The target is a bacterial ribose-5-phosphate isomerase B.

Target sequence: MSAEGQQSQLRVSLGSDHAGFPLKNIVKEHLEKKGYQVLDFGTFSDESTDYPLYCAPAAQAVVDGSSDLGIVFGGSGQGEQIVANKVKGVRAALCFNELSARLARQHNNANVLALGARLLGVELALSIVDAFLGASFEGGRHQRRLDQISELEQGNTLTPPTR

Starting minibinder sequence: HHAEAAVAAAMRALVARHDGSPASRKEILKEFQRFMVSIALRINEVERRASDSGDSSESTKEELRELERQLTALKELKVEFARRHR

Structure prediction before any mutation:
């Protein structure tokens, strides 16, 4: 099998605090076995740490084009989702099941997945990751709503469509 | 380690050339991110080669630990820069 026969895969950036660190490593191994290129921004130890320091660079890599999608991990995942959404251009979705992950991609073009390591078993977390990465944005009417989110992010006043 | 010192020295040199402008601040923060991405890619490369070849040598493990230390050091330096040069 030549090098061209290996899957050309999405690049996935990862970031976690200490609570998400063990799940991040499990997901990292899972993604690598599936042939994804992984950019791991840490943390790399169980030392207590501040999640914005590790999750923001992972989210930034997505909007900079260094990765295609990102995954951020925490205890509940709430803080990580909030931090990721402060990065301009990031649409982070905190997901609890396959359907929420699939729809986040299909309808909202979410580009960062947030996971709560204390809320999810490993098998469910891997299923959510696969659903998120395996789905594609559907475009159409959903794009108009994303454009409105972008306008709001730029500080512009939203107006109803005229046509 | 020598590689860690080189990366930190390169970023400290960039920080030292900061002229105080918002444009300079923005560009330096982008450079921090570029270095962190480069190290994350190198970590992935080393890990994949080790996995493909079955390499569990202490030399490979030490290389990974050094790269992880470099990434952590860059994050700390970025935070220090961001606080200092608001």
């Amino acid at each position: 099998m030549s090098a061209e026969g290996q899957q050309s895969q999405l690049r996935v950036s990862l970031g976690s605090d200490h609570a998400g660190f063990p799940l991040k490593n499990i997901v990292k191994e899972h993604l690598e076995k599936k042939g994804y290129q992984v950019l791991d921004f840490g943390t790399f130890s169980d030392e207590s740490t501040d999640y914005p320091l590790y999750c923001a660079p992972a989210a930034q890599a997505v909007v900079d084009g260094s990765s295609d999608l990102g995954i951020v991990f925490g205890g509940s995942g709430q803080g990580e989702q909030i931090v990721a959404n402060k990065v301009k251009g990031v649409r982070a979705a905190l997901c609890f099941n396959e359907l929420s992950a699939r729809l986040a991609r299909q309808h909202n073009n979410a580009n960062v997945l947030a996971l709560g390591a204390r809320l999810l078993g490993v098998e469910l977390a891997l299923s959510i990751v696969d659903a998120f990465l395996g789905a594609s944005f559907e475009g159409g009417r959903h794009q108009r709503r994303l454009d409105q989110i972008s306008e709001l992010e730029q500080g512009n006043t939203l107006t109803p469509p005229t046509r | 380690h020598h590689a860690e010192a080189a990366v930190a020295a390169a970023m400290r040199a960039l920080v030292a050339r900061h002229d105080g402008s918002p444009a300079s601040r923005k560009e330096i923060l982008k450079e921090f991110q570029r270095f962190m991405v480069s190290i994350a890619l190198r970590i992935n490369e080393v890990e994949r080669r080790a996995s493909d070849s079955g390499d569990s040598s202490e030399s490979t493990k030490e290389e990974l630990r050094e790269l992880e230390r470099q990434l952590t050091a860059l994050k700390e330096l970025k935070v220090e820069f961001a606080r200092r040069h608001r």

All structures and outcomes here come from computer prediction, not from laboratory measurement.

## Design 1: A40N and T72V

Ala40, on the binder's second helix, rested against the target's Leu39 and Phe41, while Thr72, on the third helix, grazed target Phe44. Predicted affinity was much lower with both swapped, and the starting design remained the current lead. The complex could not be modelled reliably. A larger, polar asparagine may have crowded the hydrophobic site under Ala40, though the swaps were not tested separately.

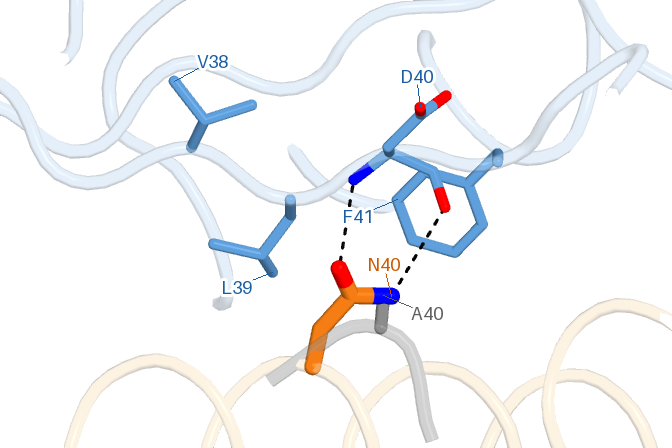
A40N beside target Leu39 and Phe41, with the old side chain in gray, the new one in orange and target residues in blue. Here and below, any dashes link polar atoms that lie close in one sampled model; some don't hold up in repeat predictions, and the text doesn't count them.

## Design 2: L41H and E68F

Binder Leu41 lay against target Leu39, and binder Glu68 against target Phe44. The calculation disfavored this pair of swaps. No dependable binding arrangement emerged, so it was unclear whether the more polar histidine, the bulky phenylalanine or both were responsible.

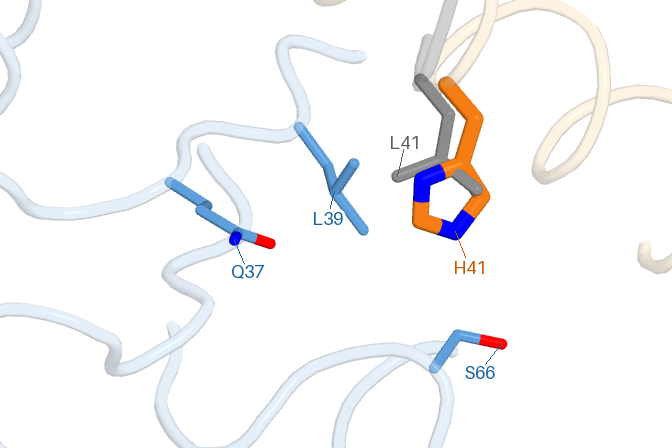
L41H with target Gln37, Leu39 and Ser66.

## Design 3: Q33Y and E47W

On the binder's second helix, Gln33 hydrogen-bonded to the backbone of target Pro57 and touched Gln60. Glu47 formed a salt bridge with target Lys28, although it also sat near the like-charged Glu32. Together, the swaps were expected to hurt badly. The binder's placement became uncertain, perhaps because two large rings had replaced side chains making specific polar contacts.

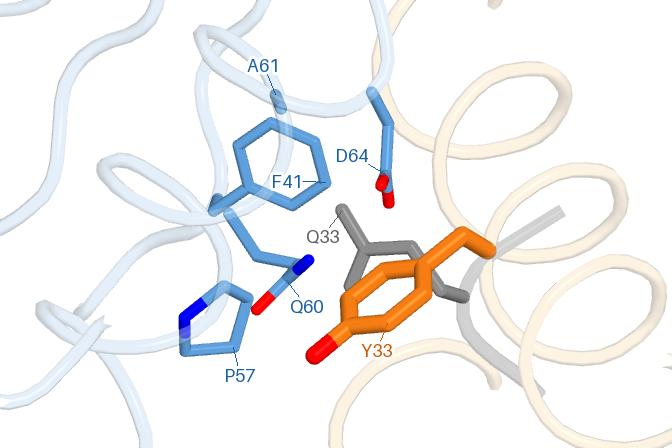
Q33Y with target Phe41, Pro57, Gln60, Ala61 and Asp64.

## Design 4: R48M

Arg48, on the binder's second helix, had no consistent contact with the target. Predicted affinity decreased sharply with methionine, and no reliable complex was found. The contacts did not explain this, although the positive charge may have mattered at longer range or within the binder itself.

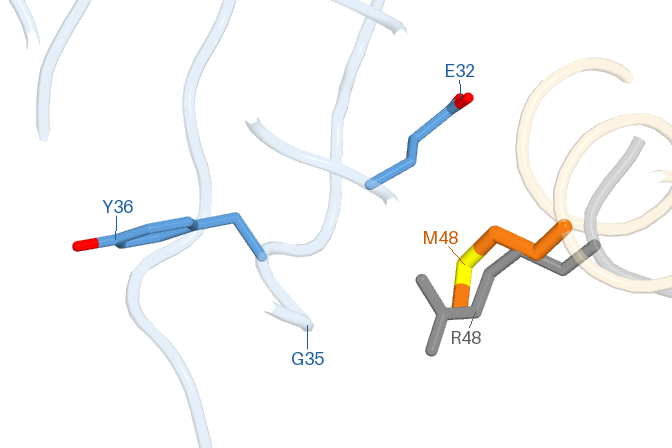
R48M laid onto the earlier design's pose, with target Glu32, Gly35 and Tyr36.

## Design 5: E68K

This swap reversed the charge of binder Glu68, which leaned on Phe44 in a target loop. Predicted affinity increased, making this design the current lead. Lys68 touched the same ring and gained no new partner. Its positive charge may have better suited a loop whose sequence continues with the acidic Asp46 and Glu47.

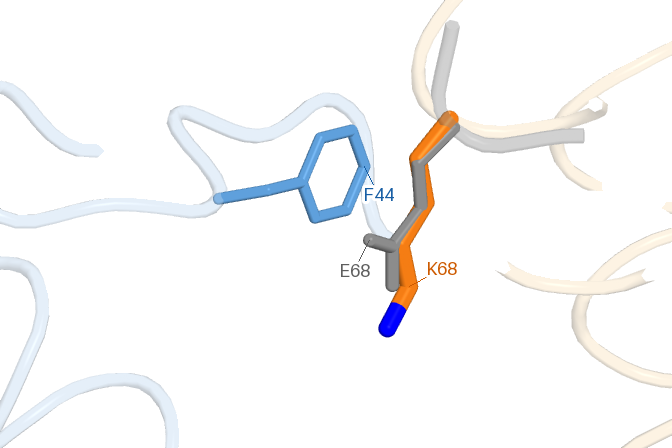
E68K next to target Phe44.

## Design 6: L41I and N44K

In the current lead, binder Leu41 contacted target Leu39, and binder Asn44 sat against Val38 on the same target strand. The pair of swaps was predicted to be very harmful. The model gave no trustworthy placement. Isoleucine branches close to the backbone and lysine brings a long, charged chain, so either might have fitted the strand poorly.

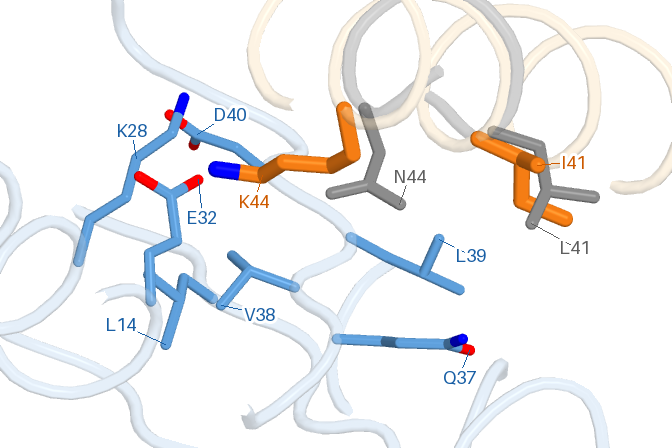
N44K and L41I laid onto the earlier design's pose, with target residues including Glu32, Gln37, Val38 and Leu39.

## Design 7: K75I

Lys75, on the binder's third helix, hydrogen-bonded to the backbone of target Phe41 and lay against Tyr54. The calculation favored isoleucine, and this design became the current lead, keeping Lys68. Ile75 gave up the hydrogen bond but nestled against target Leu53 and Tyr54. A hydrophobic side chain probably suited this patch better than a charge that is costly to take out of water.

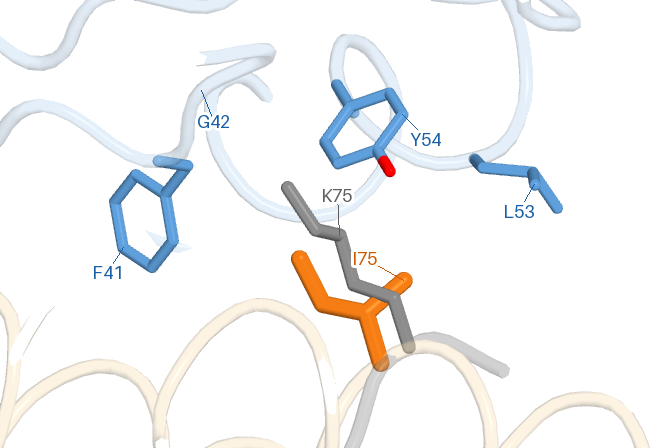
K75I with target Phe41, Gly42, Leu53 and Tyr54.

## Design 8: L41E and K68F

Binder Leu41 touched target Leu39, and binder Lys68 touched target Phe44. With both replaced, predicted affinity was lower than for the current lead. Glu41 and Phe68 kept those same partners, so the contacts alone did not account for the drop. Putting an acid against a leucine, losing the lysine's charge, or both could have been the cause.

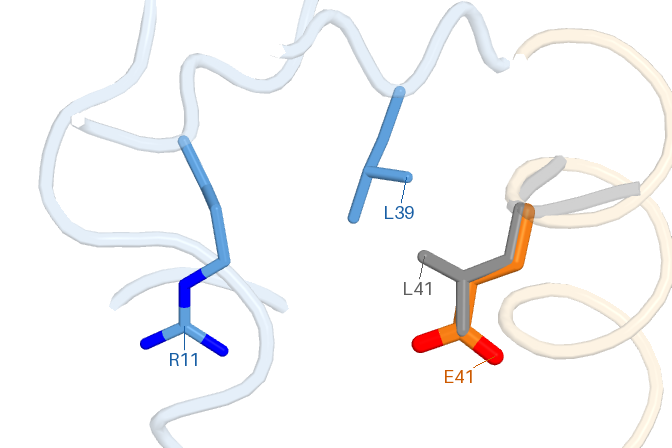
L41E with target Arg11 and Leu39.

## Design 9: N44Y and E76H

Binder Asn44 touched target Val38 and hydrogen-bonded to its backbone, whereas Glu76, on the binder's third helix, had no regular partner on the target. Predicted affinity was higher, and both swaps joined Lys68 and Ile75 in the current lead. Tyr44 lost the hydrogen bond but spread across target Glu32, Gln37 and Val38, while His76 just brushed Leu53 and Tyr54. The broad ring and the removal of a negative charge were both plausible contributors, and neither was tested alone.

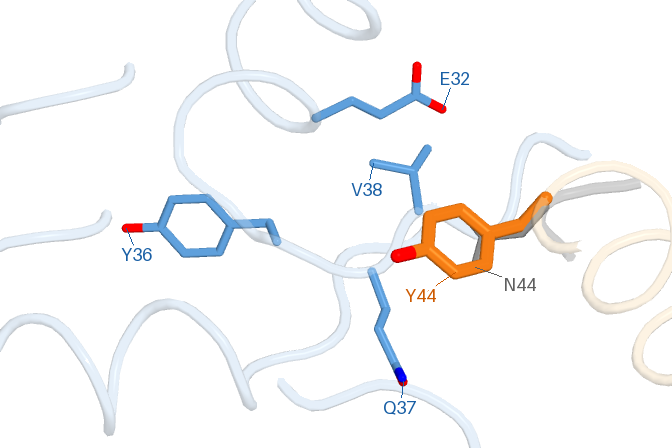
N44Y with target Glu32, Tyr36, Gln37 and Val38.

## Design 10: E4V and S56T

Glu4, on the binder's first helix, and Ser56, in a binder loop, made no lasting contact with the target. The swaps were predicted to be harmless but brought no gain, and were not kept. Val4 and Thr56 did not engage the target either, which likely explained the lack of effect.

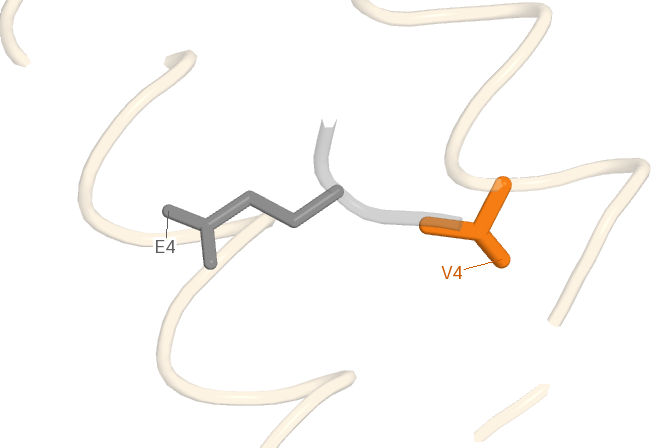
E4V with the old binder laid onto the new pose and no target residue close enough to draw.

## Design 11: Q33R and V79A

Binder Gln33 hydrogen-bonded to the backbone of target Pro57 and touched both Pro57 and Gln60. Binder Val79 rested on target Leu53. Predicted affinity hardly moved, so the current lead stood. Arg33 kept the Gln60 contact and traded the hydrogen bond for a salt bridge with target Asp64, while the shorter Ala79 only skimmed Leu53. Gains and losses may have cancelled, or each may have been small.

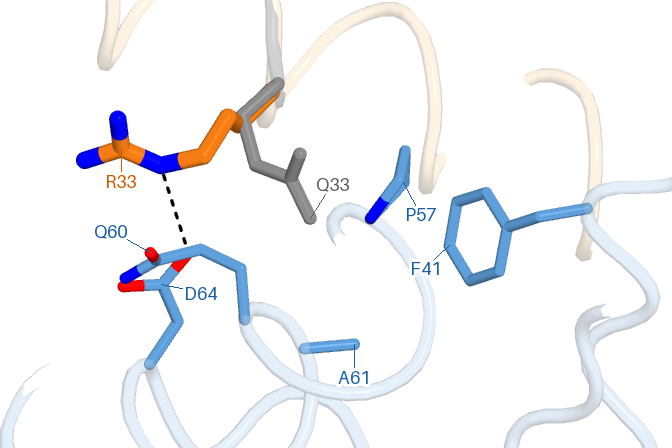
Q33R with target Phe41, Pro57, Gln60, Ala61 and Asp64.

## Design 12: A40G

This swap removed the methyl group with which binder Ala40 met target Leu39 and Phe41. The calculation was indifferent, and alanine was retained. Gly40 scarcely reached Leu39, but binder Val37 now touched that residue and binder Leu41 touched target Arg11. These neighbors may have made up for the missing methyl.

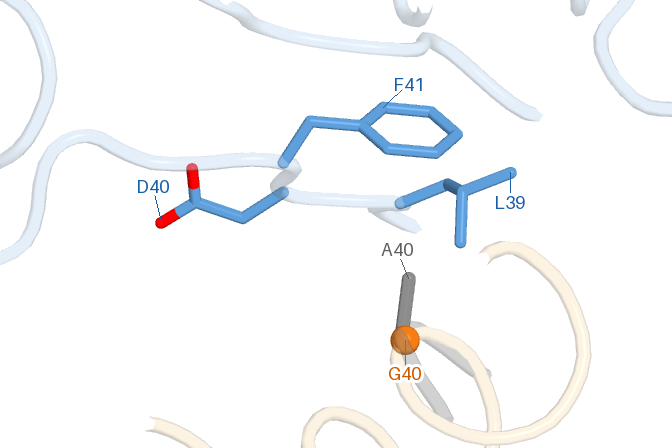
A40G with target Leu39, Asp40 and Phe41.

## Design 13: S51R

Ser51, on the binder's second helix, had no persistent target contact. Arginine was expected neither to help nor to hurt, and was not carried forward. Arg51 did form a salt bridge with target Glu32. Such pairs often add little at an exposed edge, where water competes for both charges.

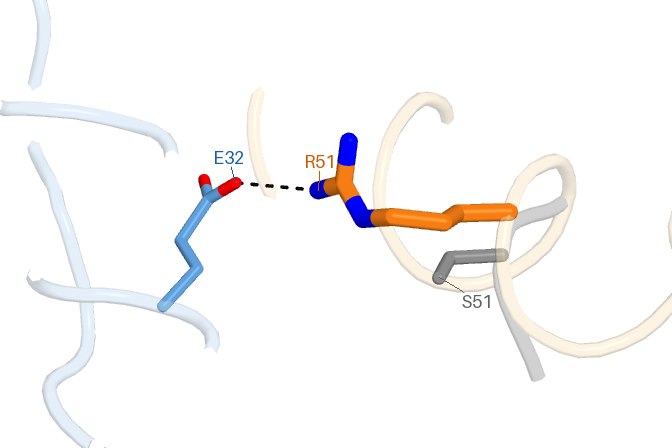
S51R next to target Glu32.

## Design 14: L41R

Binder Leu41, which lay on target Leu39, was this time swapped alone. Predicted affinity was about the same, leaving the current lead in place. Arg41 still contacted Leu39, despite approaching the like-charged target Arg11. The hydrocarbon stem of arginine probably stood in for leucine.

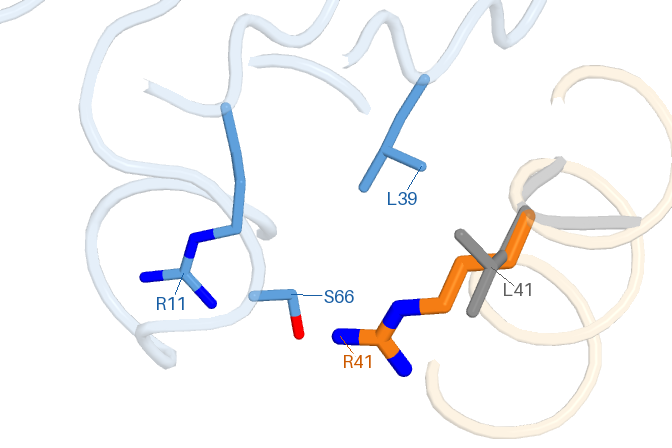
L41R with target Arg11, Leu39 and Ser66.

## Design 15: Q33R

Binder Gln33, with its hydrogen bond to target Pro57 and its contact with Gln60, was replaced while Val79 stayed intact. The swap was predicted to be neutral and was not adopted. Arg33 again touched Gln60 and paired with Asp64, but the hydrogen bond disappeared, as did binder Met36's contact with target Phe41. The salt bridge seemed only to offset these losses.

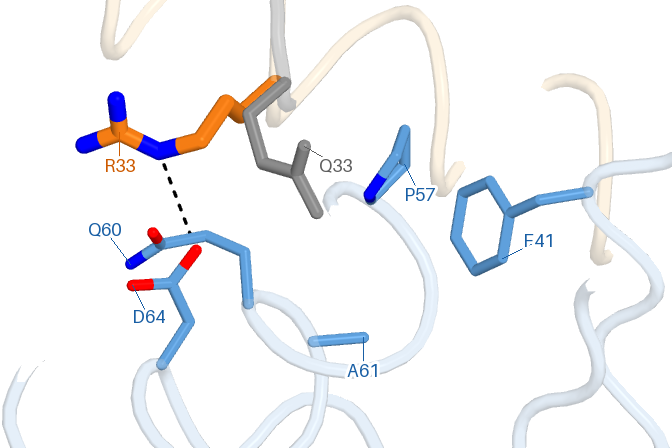
Q33R among target Phe41, Pro57, Gln60, Ala61 and Asp64.

## Design 16: A40F

Binder Ala40, seated on target Leu39 and Phe41, was swapped for phenylalanine. Predicted affinity decreased steeply, and the current lead was unchanged. The binder could no longer be placed with confidence. Since glycine had been tolerated and asparagine had appeared in another heavily disfavored design, the likeliest reason was a lack of room, even for a hydrophobic group.

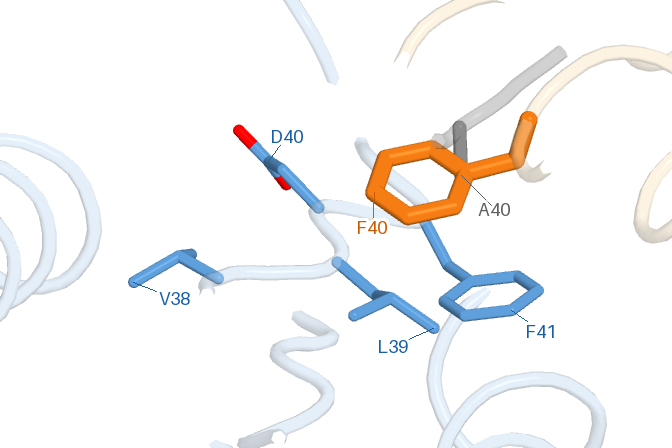
A40F with target Val38, Leu39, Asp40 and Phe41.

## What this target wants from a binder

The best design was design 9, carrying N44Y, E68K, K75I and E76H. Its predicted affinity was much higher than that of the starting design, and its interface was modelled with confidence.

Final sequence: HHAEAAVAAAMRALVARHDGSPASRKEILKEFQRFMVSIALRIYEVERRASDSGDSSESTKEELRELKRQLTALIHLKVEFARRHR

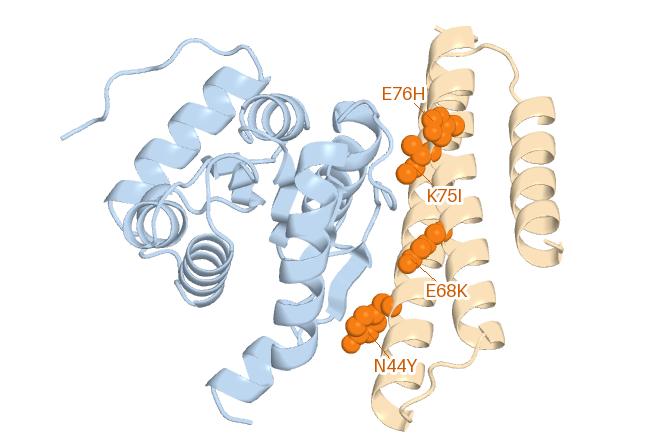
The whole final complex, with the target in pale blue, the binder in pale orange and the side chains that differ from the start as orange spheres.

The predictions favored a largely hydrophobic interface built from the binder's second and third helices. Binder Met36, Val37, Ala40 and Leu71 gathered around target Phe41, with position 40 needing to stay small. Leu41 covered target Leu39, although arginine served about as well. Target Leu53 and Tyr54, contacted by Ile75 and Val79, suited isoleucine over lysine at binder position 75. Beside target Phe44, lysine was preferred to glutamate at position 68. Tyrosine at position 44, spanning target Glu32, Gln37 and Val38, was favored in combination with His76.

At the edges, the best model retained the hydrogen bond from binder Gln33 to target Pro57 and the salt bridge from binder Glu47 to target Lys28. New salt bridges to target Glu32 or Asp64 brought no predicted gain. The calculations argued against bulk at position 40, against replacing Gln33 and Glu47 together with aromatic residues, and against methionine in place of Arg48, which mattered despite having no consistent target contact.